Side-chain changes in a nanobody against a Pelagibius DUF6881 protein

The target, a DUF6881 domain-containing protein from Pelagibius, had this sequence: MTRTYLACLWHHEHPDEPVELYSELDSKRWELRKVEVYRKGHGDVAGPGVQTGDTRLGEAPCPPLEEIAATPELEPRVITKEEFEAVWRRYATSQ

The starting binder, a 113-residue nanobody, had this one: QVQLQESGGGLVQPGGSLRLSCAASGTLVDDFGMGWYRQAPGKERELVASIYTWIGTSYAESVEGRFTISRDNVKNTLYLQMNSLKPEDTAMYYCRDLRTQSWGQGTQVTVSS

Computed backbone of the complex, before any changes:
């Protein structure tokens, strides 16, 4: 029922890996939808009935924000549903 | 106490394959995230491949399409399958537990004719 929305910056130098990740999480912190945005600005998505590129929903619950934030290359923040939907809409319709 | 033991390194000809293993204790390979790093002589240690349980896998550009990271949750072991090896892949390879930032001792991979 309760949904959590997360944005995460991923700091690295690799040109073919995502630099921003956006997640819609259920009450047990399983990903329901995901957007991965790449350094060049394109993005890929995963969700019910949709999947582009190599993006896949996580195979385990998302850890608590505090644990993610303790990881030097990851910079997470909680976002609103409206923020997530805007990102989803931007990338879920680009093929 | 997290302990990580790498194995499977060795000498191989260009174009060859190796599979590295990392046996873990004091942590679970499927709990948070694991990674493979490498360090060639005179260079900084660099990420080769990682798997965060909620993100999935990622690879350095130089190994994309040739290396595959995977896990065996029953044996609590992390793997790196390395195909189409090149001389520039020569390095000490390290397993890392990303939750605790713990390192293994490393296993040497040498690609030479």
């Amino acid at each position: 029922m309760t949904r959590t929305y997360l944005a995460c910056l991923w700091h690295h130098e690799h040109p073919d890996e995502p630099v921003e990740l956006y997640s819609e999480l259920d009450s047990k912190r399983w990903e329901l939808r995901k957007v991965e945005v790449y350094r060049k600005g394109h993005g890929d998505v995963a969700g019910p009935g949709v999947q582009t590129g190599d993006t896949r929903l996580g195979e385990a619950p998302c850890p608590p924000l505090e644990e993610i934030a303790a990881t030097p290359e990851l910079e997470p923040r909680v976002i609103t549903k409206e923020e997530f939907e805007a990102v989803w809409r931007r990338y879920a319709t680009s093929q | 106490q997290v302990q990580l033991q790498e194995s499977g390194g060795g000498l191989v000809q260009p174009g060859g394959s190796l599979r590295l293993s990392c046996a873990a204790s004091g942590t679970l390979v499927d709990d948070f995230g694991m990674g493979w790093y490498r360090q060639a002589p005179g260079k900084e240690r660099e990420l080769v491949a990682s798997i965060y349980t909620w993100i999935g896998t990622s690879y350095a550009e130089s190994v994309e399409g040739r290396f595959t990271i995977s896990r065996d949750n029953v044996k609590n072991t992390l793997y790196l399958q390395m195909n189409s090896l090149k001389p520039e892949d020569t390095a000490m390879y390290y397993c890392r537990d990303l939750r605790t930032q713990s390192w293994g001792q490393g296993t040497q991979v040498t690609v030479s004719s």

Residues are numbered sequentially along each chain, not by an antibody scheme. Every structure and binding outcome here was computed rather than measured.

The site on the target combined strand residues Trp10, Leu21, Lys34 and Leu74, helical residues Glu67, Ile68 and Ala70, and loops bearing Glu17, Glu59, Pro63 and Thr71 to Glu73. The binder's CDR2 laid Tyr52, Trp54 and Ile55 against its nonpolar side chains, while CDR1 and CDR3 reached the helix. Each round altered the best design so far, called the reference.

In round 1, after Thr53→Ser/Tyr59→Arg in CDR2, the binder was predicted to hold the target more tightly than the starting design did. Thr53 had only grazed target Glu59 and Ala60, whereas Ser53 formed a backbone-to-backbone hydrogen bond with Glu59, perhaps because the unbranched residue allowed a closer approach. Arg59 gave up the tyrosine's backbone hydrogen bond to target Glu17 and found no steady partner. Elsewhere, binder Ser58 and Glu61 lost their packing, and Gln101 gained a hydrogen bond to the backbone of target Ala70. Neither change could be credited alone, and both entered the reference.

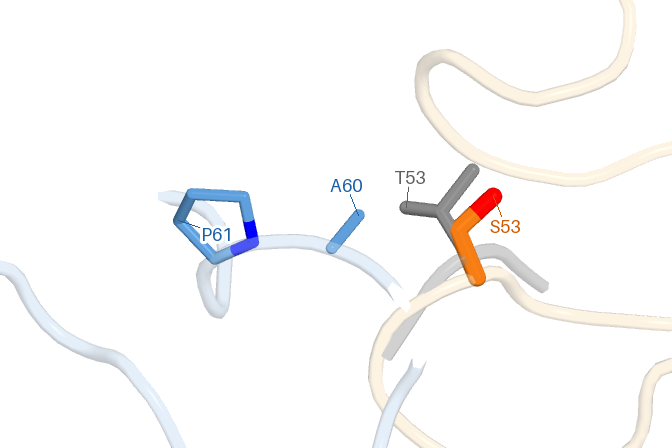
Thr53→Ser near target Ala60 and Pro61, with the old side chain gray, the new one orange and target residues blue. Here and below, any dashes link polar atoms that lie close in one sampled model; the text follows the consensus of the predictions, so the two can differ.

In silico, round 2's Phe32→Val/Arg99→Gln lowered affinity greatly, and no reliable pose emerged. Phe32 in CDR1 had rested on target Pro63, Glu67 and Ile68, and Arg99 in CDR3 had formed a salt bridge with Glu67. A smaller side chain and a lost charge may together have weakened the grip on the helix. The reference was unchanged.

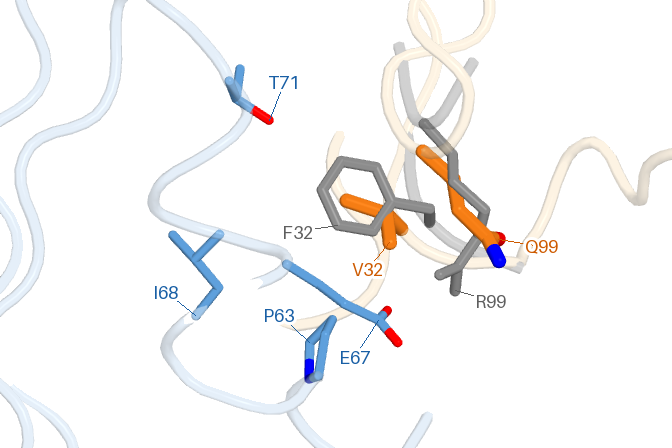
Phe32→Val/Arg99→Gln with target Pro63, Glu67, Ile68 and Thr71.

For the Ile55→Gln/Arg99→Tyr variant of round 3, predicted affinity fell relative to the reference, and the model could not place the binder confidently. Ile55 had packed against target Trp10 and Leu21, with a backbone hydrogen bond to Lys34. A polar amide probably suited that greasy patch poorly, and tyrosine could not form the salt bridge. The pair was dropped.

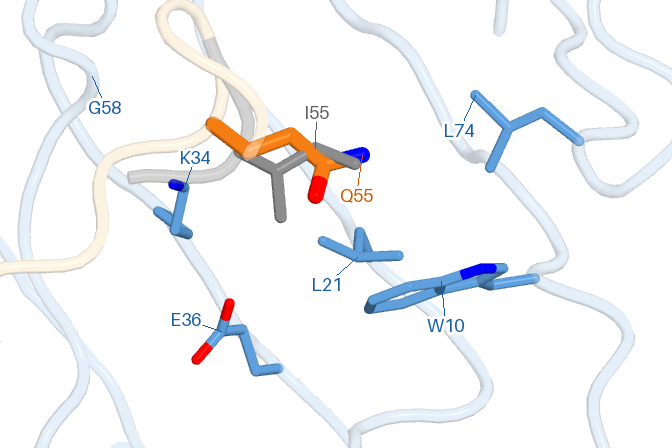
Ile55→Gln among target Trp10, Leu21, Lys34 and Leu74.

After Ser50→Ala/Ser53→Lys in round 4, the modelled hold was far looser than the reference's, and the pose was uncertain. Alanine lacked the hydroxyl through which Ser50 had bonded to target Glu73. The long lysine may also have crowded the backbone pairing with target Glu59, despite its complementary charge. Both serines stayed.

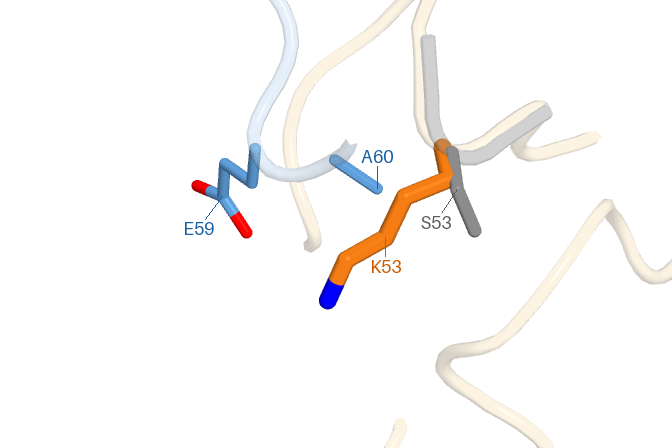
Ser53→Lys beside target Glu59 and Ala60.

Round 5's Ile55→Pro/Arg59→Tyr was expected to lower affinity sharply and gave no dependable complex. Arg59 had no steady contact to lose, so suspicion fell on proline, which has no amide hydrogen and restricts the backbone. It may have distorted the loop where Ile55 met target Trp10, Leu21 and Lys34. Neither change was kept.

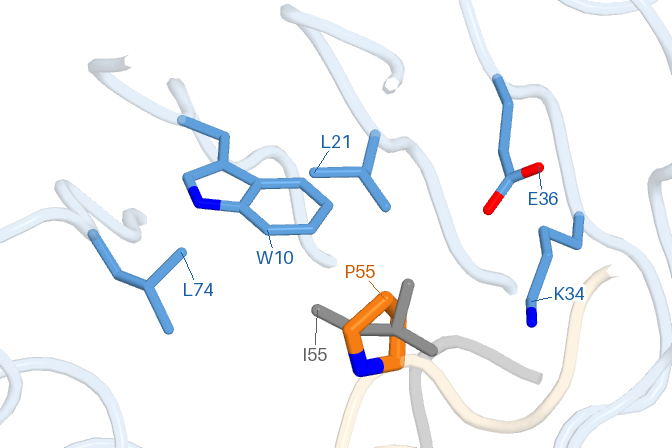
Ile55→Pro facing target Trp10, Leu21 and Lys34.

For Arg59→Tyr/Gln101→Gly in round 6, computed affinity fell. Tyr59 recovered its backbone hydrogen bond to target Glu17, but glycine lost the bond Gln101 had made to target Ala70. The pose shifted, bringing binder Leu47 onto target His14 and binder Glu61 close to the like-charged target Asp16. The recovered bond apparently did not offset the costs, and the reference stood.

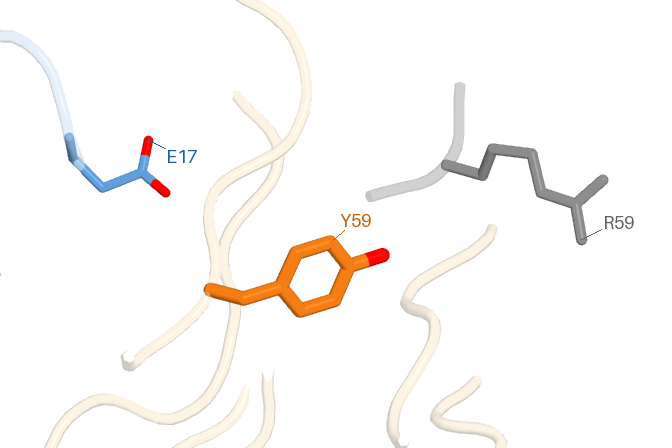
Arg59→Tyr near target Glu17, with the old binder laid onto the new pose.

With round 7's Tyr52→Ala/Ser53→Gly/Leu98→Met, the binder was predicted to hold more loosely and had no well-defined pose. Tyr52 had packed on target Trp10, Thr71, Glu73 and Leu74 while hydrogen-bonding to Glu73, work that a methyl group could not do. Glycine may also have loosened the backbone beside target Glu59, whereas Leu98 in CDR3 had merely brushed target Thr71. The variant was set aside.

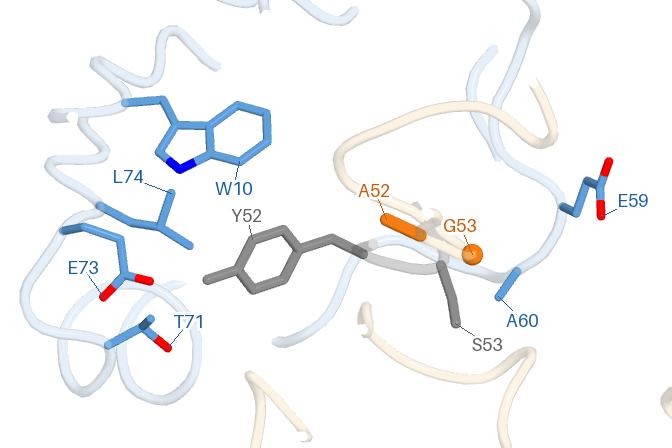
Tyr52→Ala/Ser53→Gly with target Trp10, Glu59, Glu73 and Leu74.

In silico, Phe32→Leu/Gln101→Asn reduced affinity greatly in round 8, leaving the pose unresolved. Both changes were conservative, but leucine offered less surface to target Pro63 and Ile68, and the shorter asparagine may not have reached the backbone of target Ala70. Neither was adopted.

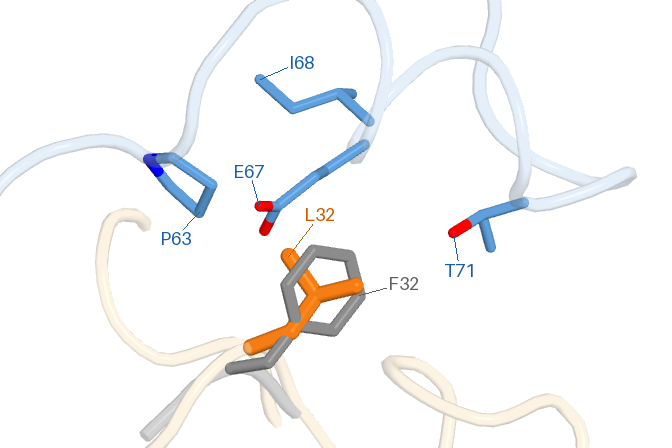
Phe32→Leu against target Pro63, Glu67 and Ile68.

For round 9's Ser53→Ile/Arg99→Asn, predicted affinity dropped, with no trustworthy pose. Isoleucine put a branched side chain back where the backbone paired with target Glu59, and asparagine removed the charge facing target Glu67. Either could have mattered, and both were discarded.

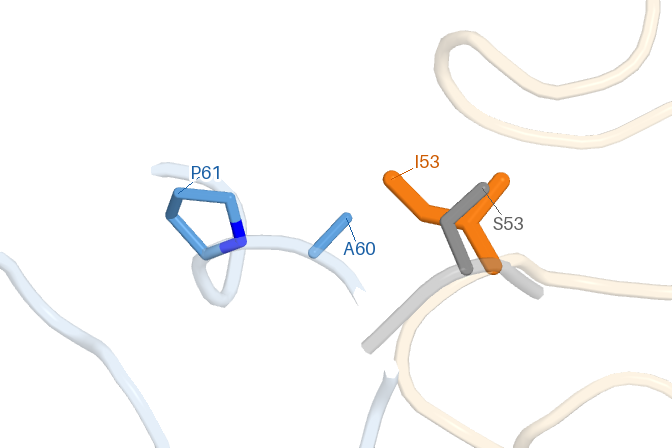
Ser53→Ile next to target Ala60 and Pro61.

After Phe32→Ile/Leu98→Ala in round 10, the modelled complex held together more loosely than the reference. Ile32 kept contact with target Pro63 but not Glu67 or Ile68, while Ala98, like leucine, only skimmed target Thr71. Binder Tyr37 and Leu47 gained packing on target Glu73, and binder Arg96 replaced Gln101 in bonding to target Ala70. These gains seemingly did not repay the thinner coverage of the helix, so the reference remained.

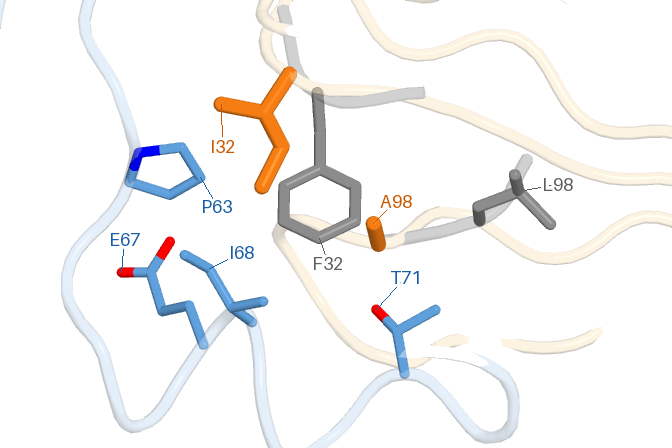
Phe32→Ile/Leu98→Ala with target Pro63, Glu67, Ile68 and Thr71.

Round 11's Asp31→Ala/Phe32→Val/Gly56→Arg was expected to weaken binding. Ala31 came into light contact with target Pro63, and Val32 packed on Pro63 and Glu67 but missed Ile68. Gly56 had grazed target Lys34, whereas the arginine found no lasting partner. The bond from binder Ile55 to Lys34 and the Arg99 salt bridge also disappeared. Losses appeared to outweigh gains, and nothing was carried forward.

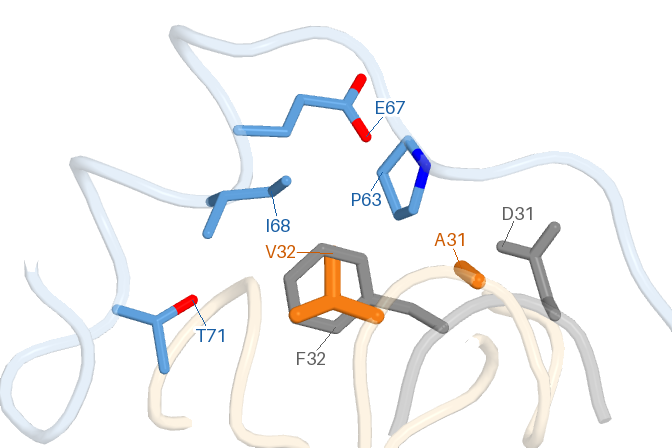
Phe32→Val and Asp31→Ala near target Pro63, Glu67 and Ile68.

For the Phe32→Ile/Ser50→Arg variant of round 12, computed affinity declined and the binder's position was uncertain. Arginine could in principle have paired with target Glu73, but it may have been too long for a place where serine already reached that carboxylate. The aromatic packing on the target helix was removed too. The reference was retained.

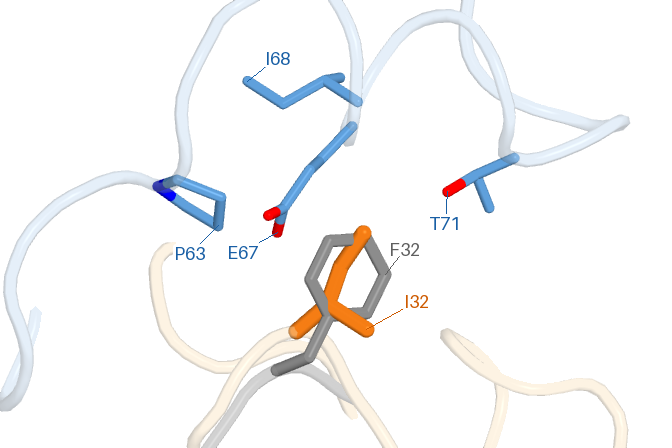
Phe32→Ile beside target Pro63, Glu67 and Ile68.

After Gly56→Arg/Ser58→Ala/Arg99→Ile in round 13, the predicted hold was much looser, without a credible pose. Gly56 and Ser58 had made only glancing contacts, with target Lys34 and Glu59 respectively. Replacing Arg99 with a nonpolar side chain beside target Glu67 was one plausible cost, though the old contacts did not account for so large a fall. All three changes were dropped.

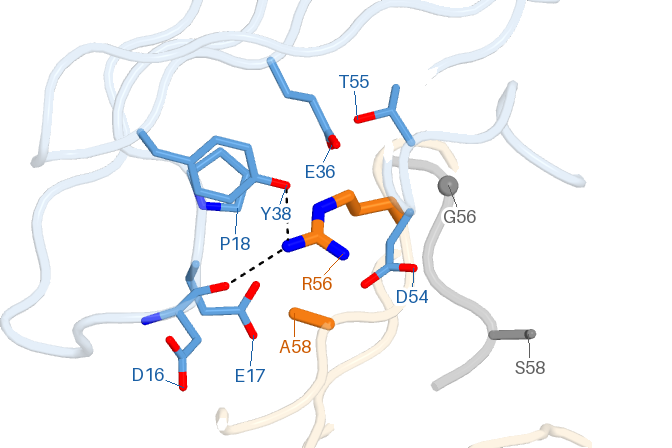
Gly56→Arg/Ser58→Ala with target Asp16, Glu17, Glu36 and Tyr38.

In silico, round 14's Leu28→Ile/Phe32→Leu/Gln101→Asn lowered affinity and again left the pose undetermined. It repeated round 8's shortening of the side chains facing target Pro63 and Ala70, adding a CDR1 change at a residue with no steady contact. The contacts did not explain why this loss was milder. The reference stayed as it was.

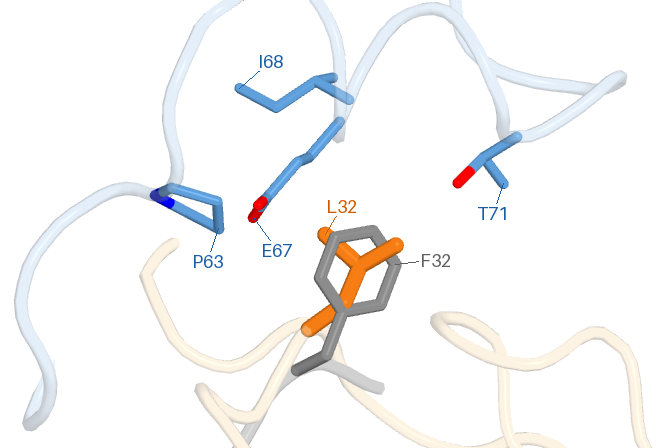
Phe32→Leu with target Pro63, Glu67, Ile68 and Thr71.

For Phe32→Lys/Ser53→Glu in round 15, predicted affinity fell steeply, and no convincing complex formed. Lysine placed a charge where a ring had covered target Pro63 and Ile68, while glutamate brought a negative charge near target Glu59. Poor packing and repulsion were both plausible, and the pair was rejected.

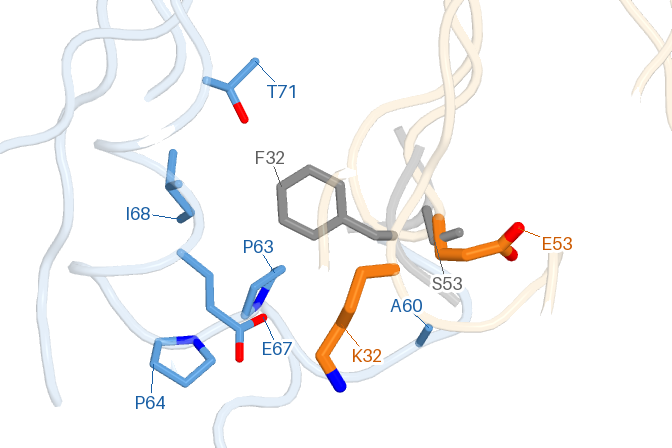
Phe32→Lys/Ser53→Glu near target Ala60, Pro63, Glu67 and Ile68.

With Phe32→Val/Ser53→Asp/Ser58→Arg in round 16, the binder was modelled to hold far more loosely and could not be placed reliably. Aspartate again set an acid beside target Glu59, and valine reduced the surface offered to the target helix. Any attraction between Arg58 and Glu59, which Ser58 had lightly touched, was apparently insufficient. None was retained.

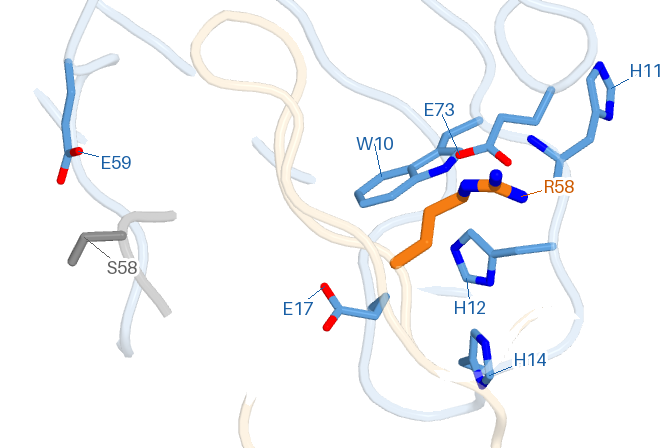
Ser58→Arg near target Trp10, Glu17 and Glu59, with the variant laid onto the earlier design's pose.

Round 17's Ile55→Tyr/Gln101→Phe was expected to reduce affinity, and its pose was doubtful. Tyrosine may have been too bulky for isoleucine's place against target Trp10 and Leu21, and a phenylalanine side chain could not hydrogen-bond to target Ala70. The round 1 design remained the reference.

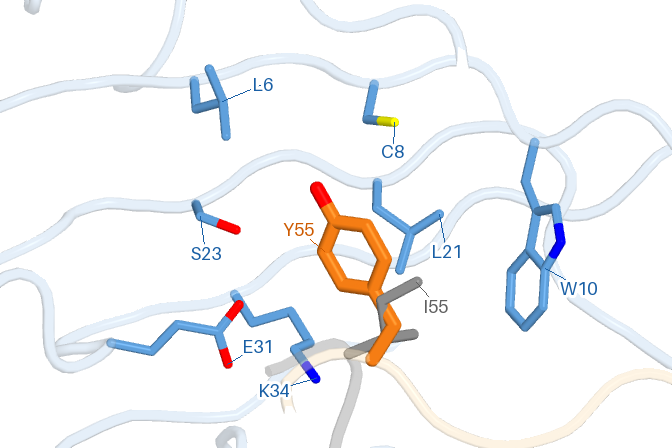
Ile55→Tyr among target Trp10, Leu21 and Lys34.

For round 18's Phe32→Val/Leu98→Phe/Arg99→Gln, predicted affinity rose. Val32 packed on target Pro63 and Glu67, and Gln99 kept only a faint contact with Glu67 in place of the salt bridge. Phe98, however, packed on target Thr71 and Pro72, where leucine had hardly reached Thr71, and binder Leu47 settled on target Glu73. Round 2 had tested the other two changes alone, so Leu98→Phe made the difference in this background, probably because an aromatic face sits well against a proline ring. All three entered the reference.

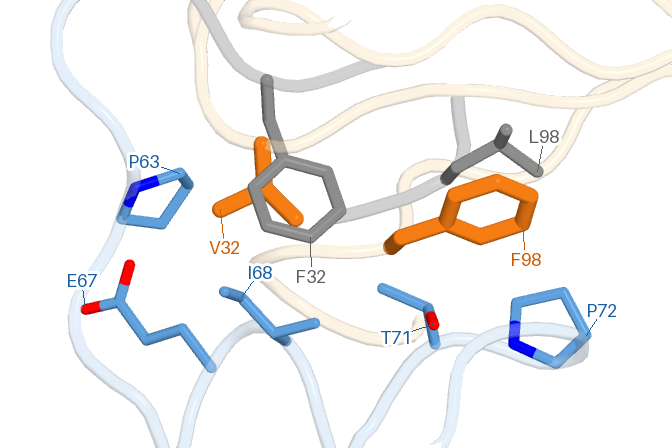
Phe32→Val/Leu98→Phe with target Pro63, Glu67, Thr71 and Pro72.

After Gly56→Arg/Thr57→Lys in round 19, the binder was predicted to hold much more tightly than the round 18 reference. Where glycine had only brushed the target, binder Arg56 packed on the target's own Arg56 and Glu59 and formed a salt bridge with Glu59. Lys57 lightly touched target Trp10 and Glu17, whereas threonine had made no steady contact. Added positive charge plausibly suited these acidic loops. Yet Gly56→Arg had also appeared in the losing variants of rounds 11 and 13, so its value may have depended on the surrounding sequence. Both changes were kept.

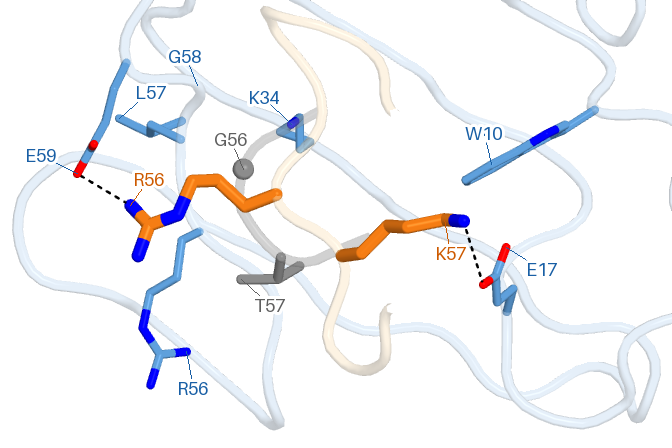
Gly56→Arg/Thr57→Lys with target Trp10, Glu17, Arg56 and Glu59.

The round 19 design was the best overall, with a confidently modelled interface and far stronger predicted binding than the start. It carried Phe32→Val/Thr53→Ser/Gly56→Arg/Thr57→Lys/Tyr59→Arg/Leu98→Phe/Arg99→Gln, giving this sequence: QVQLQESGGGLVQPGGSLRLSCAASGTLVDDVGMGWYRQAPGKERELVASIYSWIRKSRAESVEGRFTISRDNVKNTLYLQMNSLKPEDTAMYYCRDFQTQSWGQGTQVTVSS

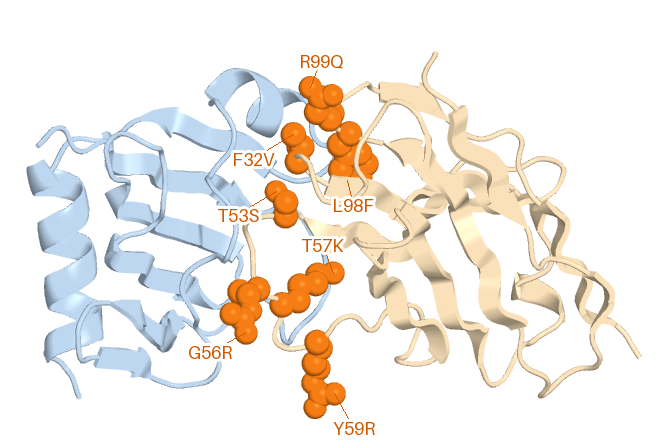
The final complex, with the target pale blue, the binder pale orange and side chains that differ from the start as orange spheres.

Taken together, the predictions favored a nonpolar core in CDR2, with binder Tyr52, Trp54 and Ile55 covering target Trp10, Leu21, Pro63, Ile68 and Leu74, although Trp54 was never varied. Around it they favored hydroxyls at binder positions 50 and 52 for target Glu73, glutamine at 101 for the backbone of Ala70, an aromatic ring at 98 for Thr71 and Pro72, and a small serine at 53. Basic residues at 56 and 57 were favored as a pair, near target Glu59 and Glu17. Binder position 32 was best kept nonpolar against target Pro63, and shrinking it or giving up the Arg99 salt bridge succeeded only alongside Phe98.

The predictions disfavored bulky or acidic residues at binder position 53, glutamine, proline or tyrosine at 55, and the loss of Ser50, Tyr52 or Gln101. Because these changes always came with others, each warning is an inference about a combination rather than a rule for one residue.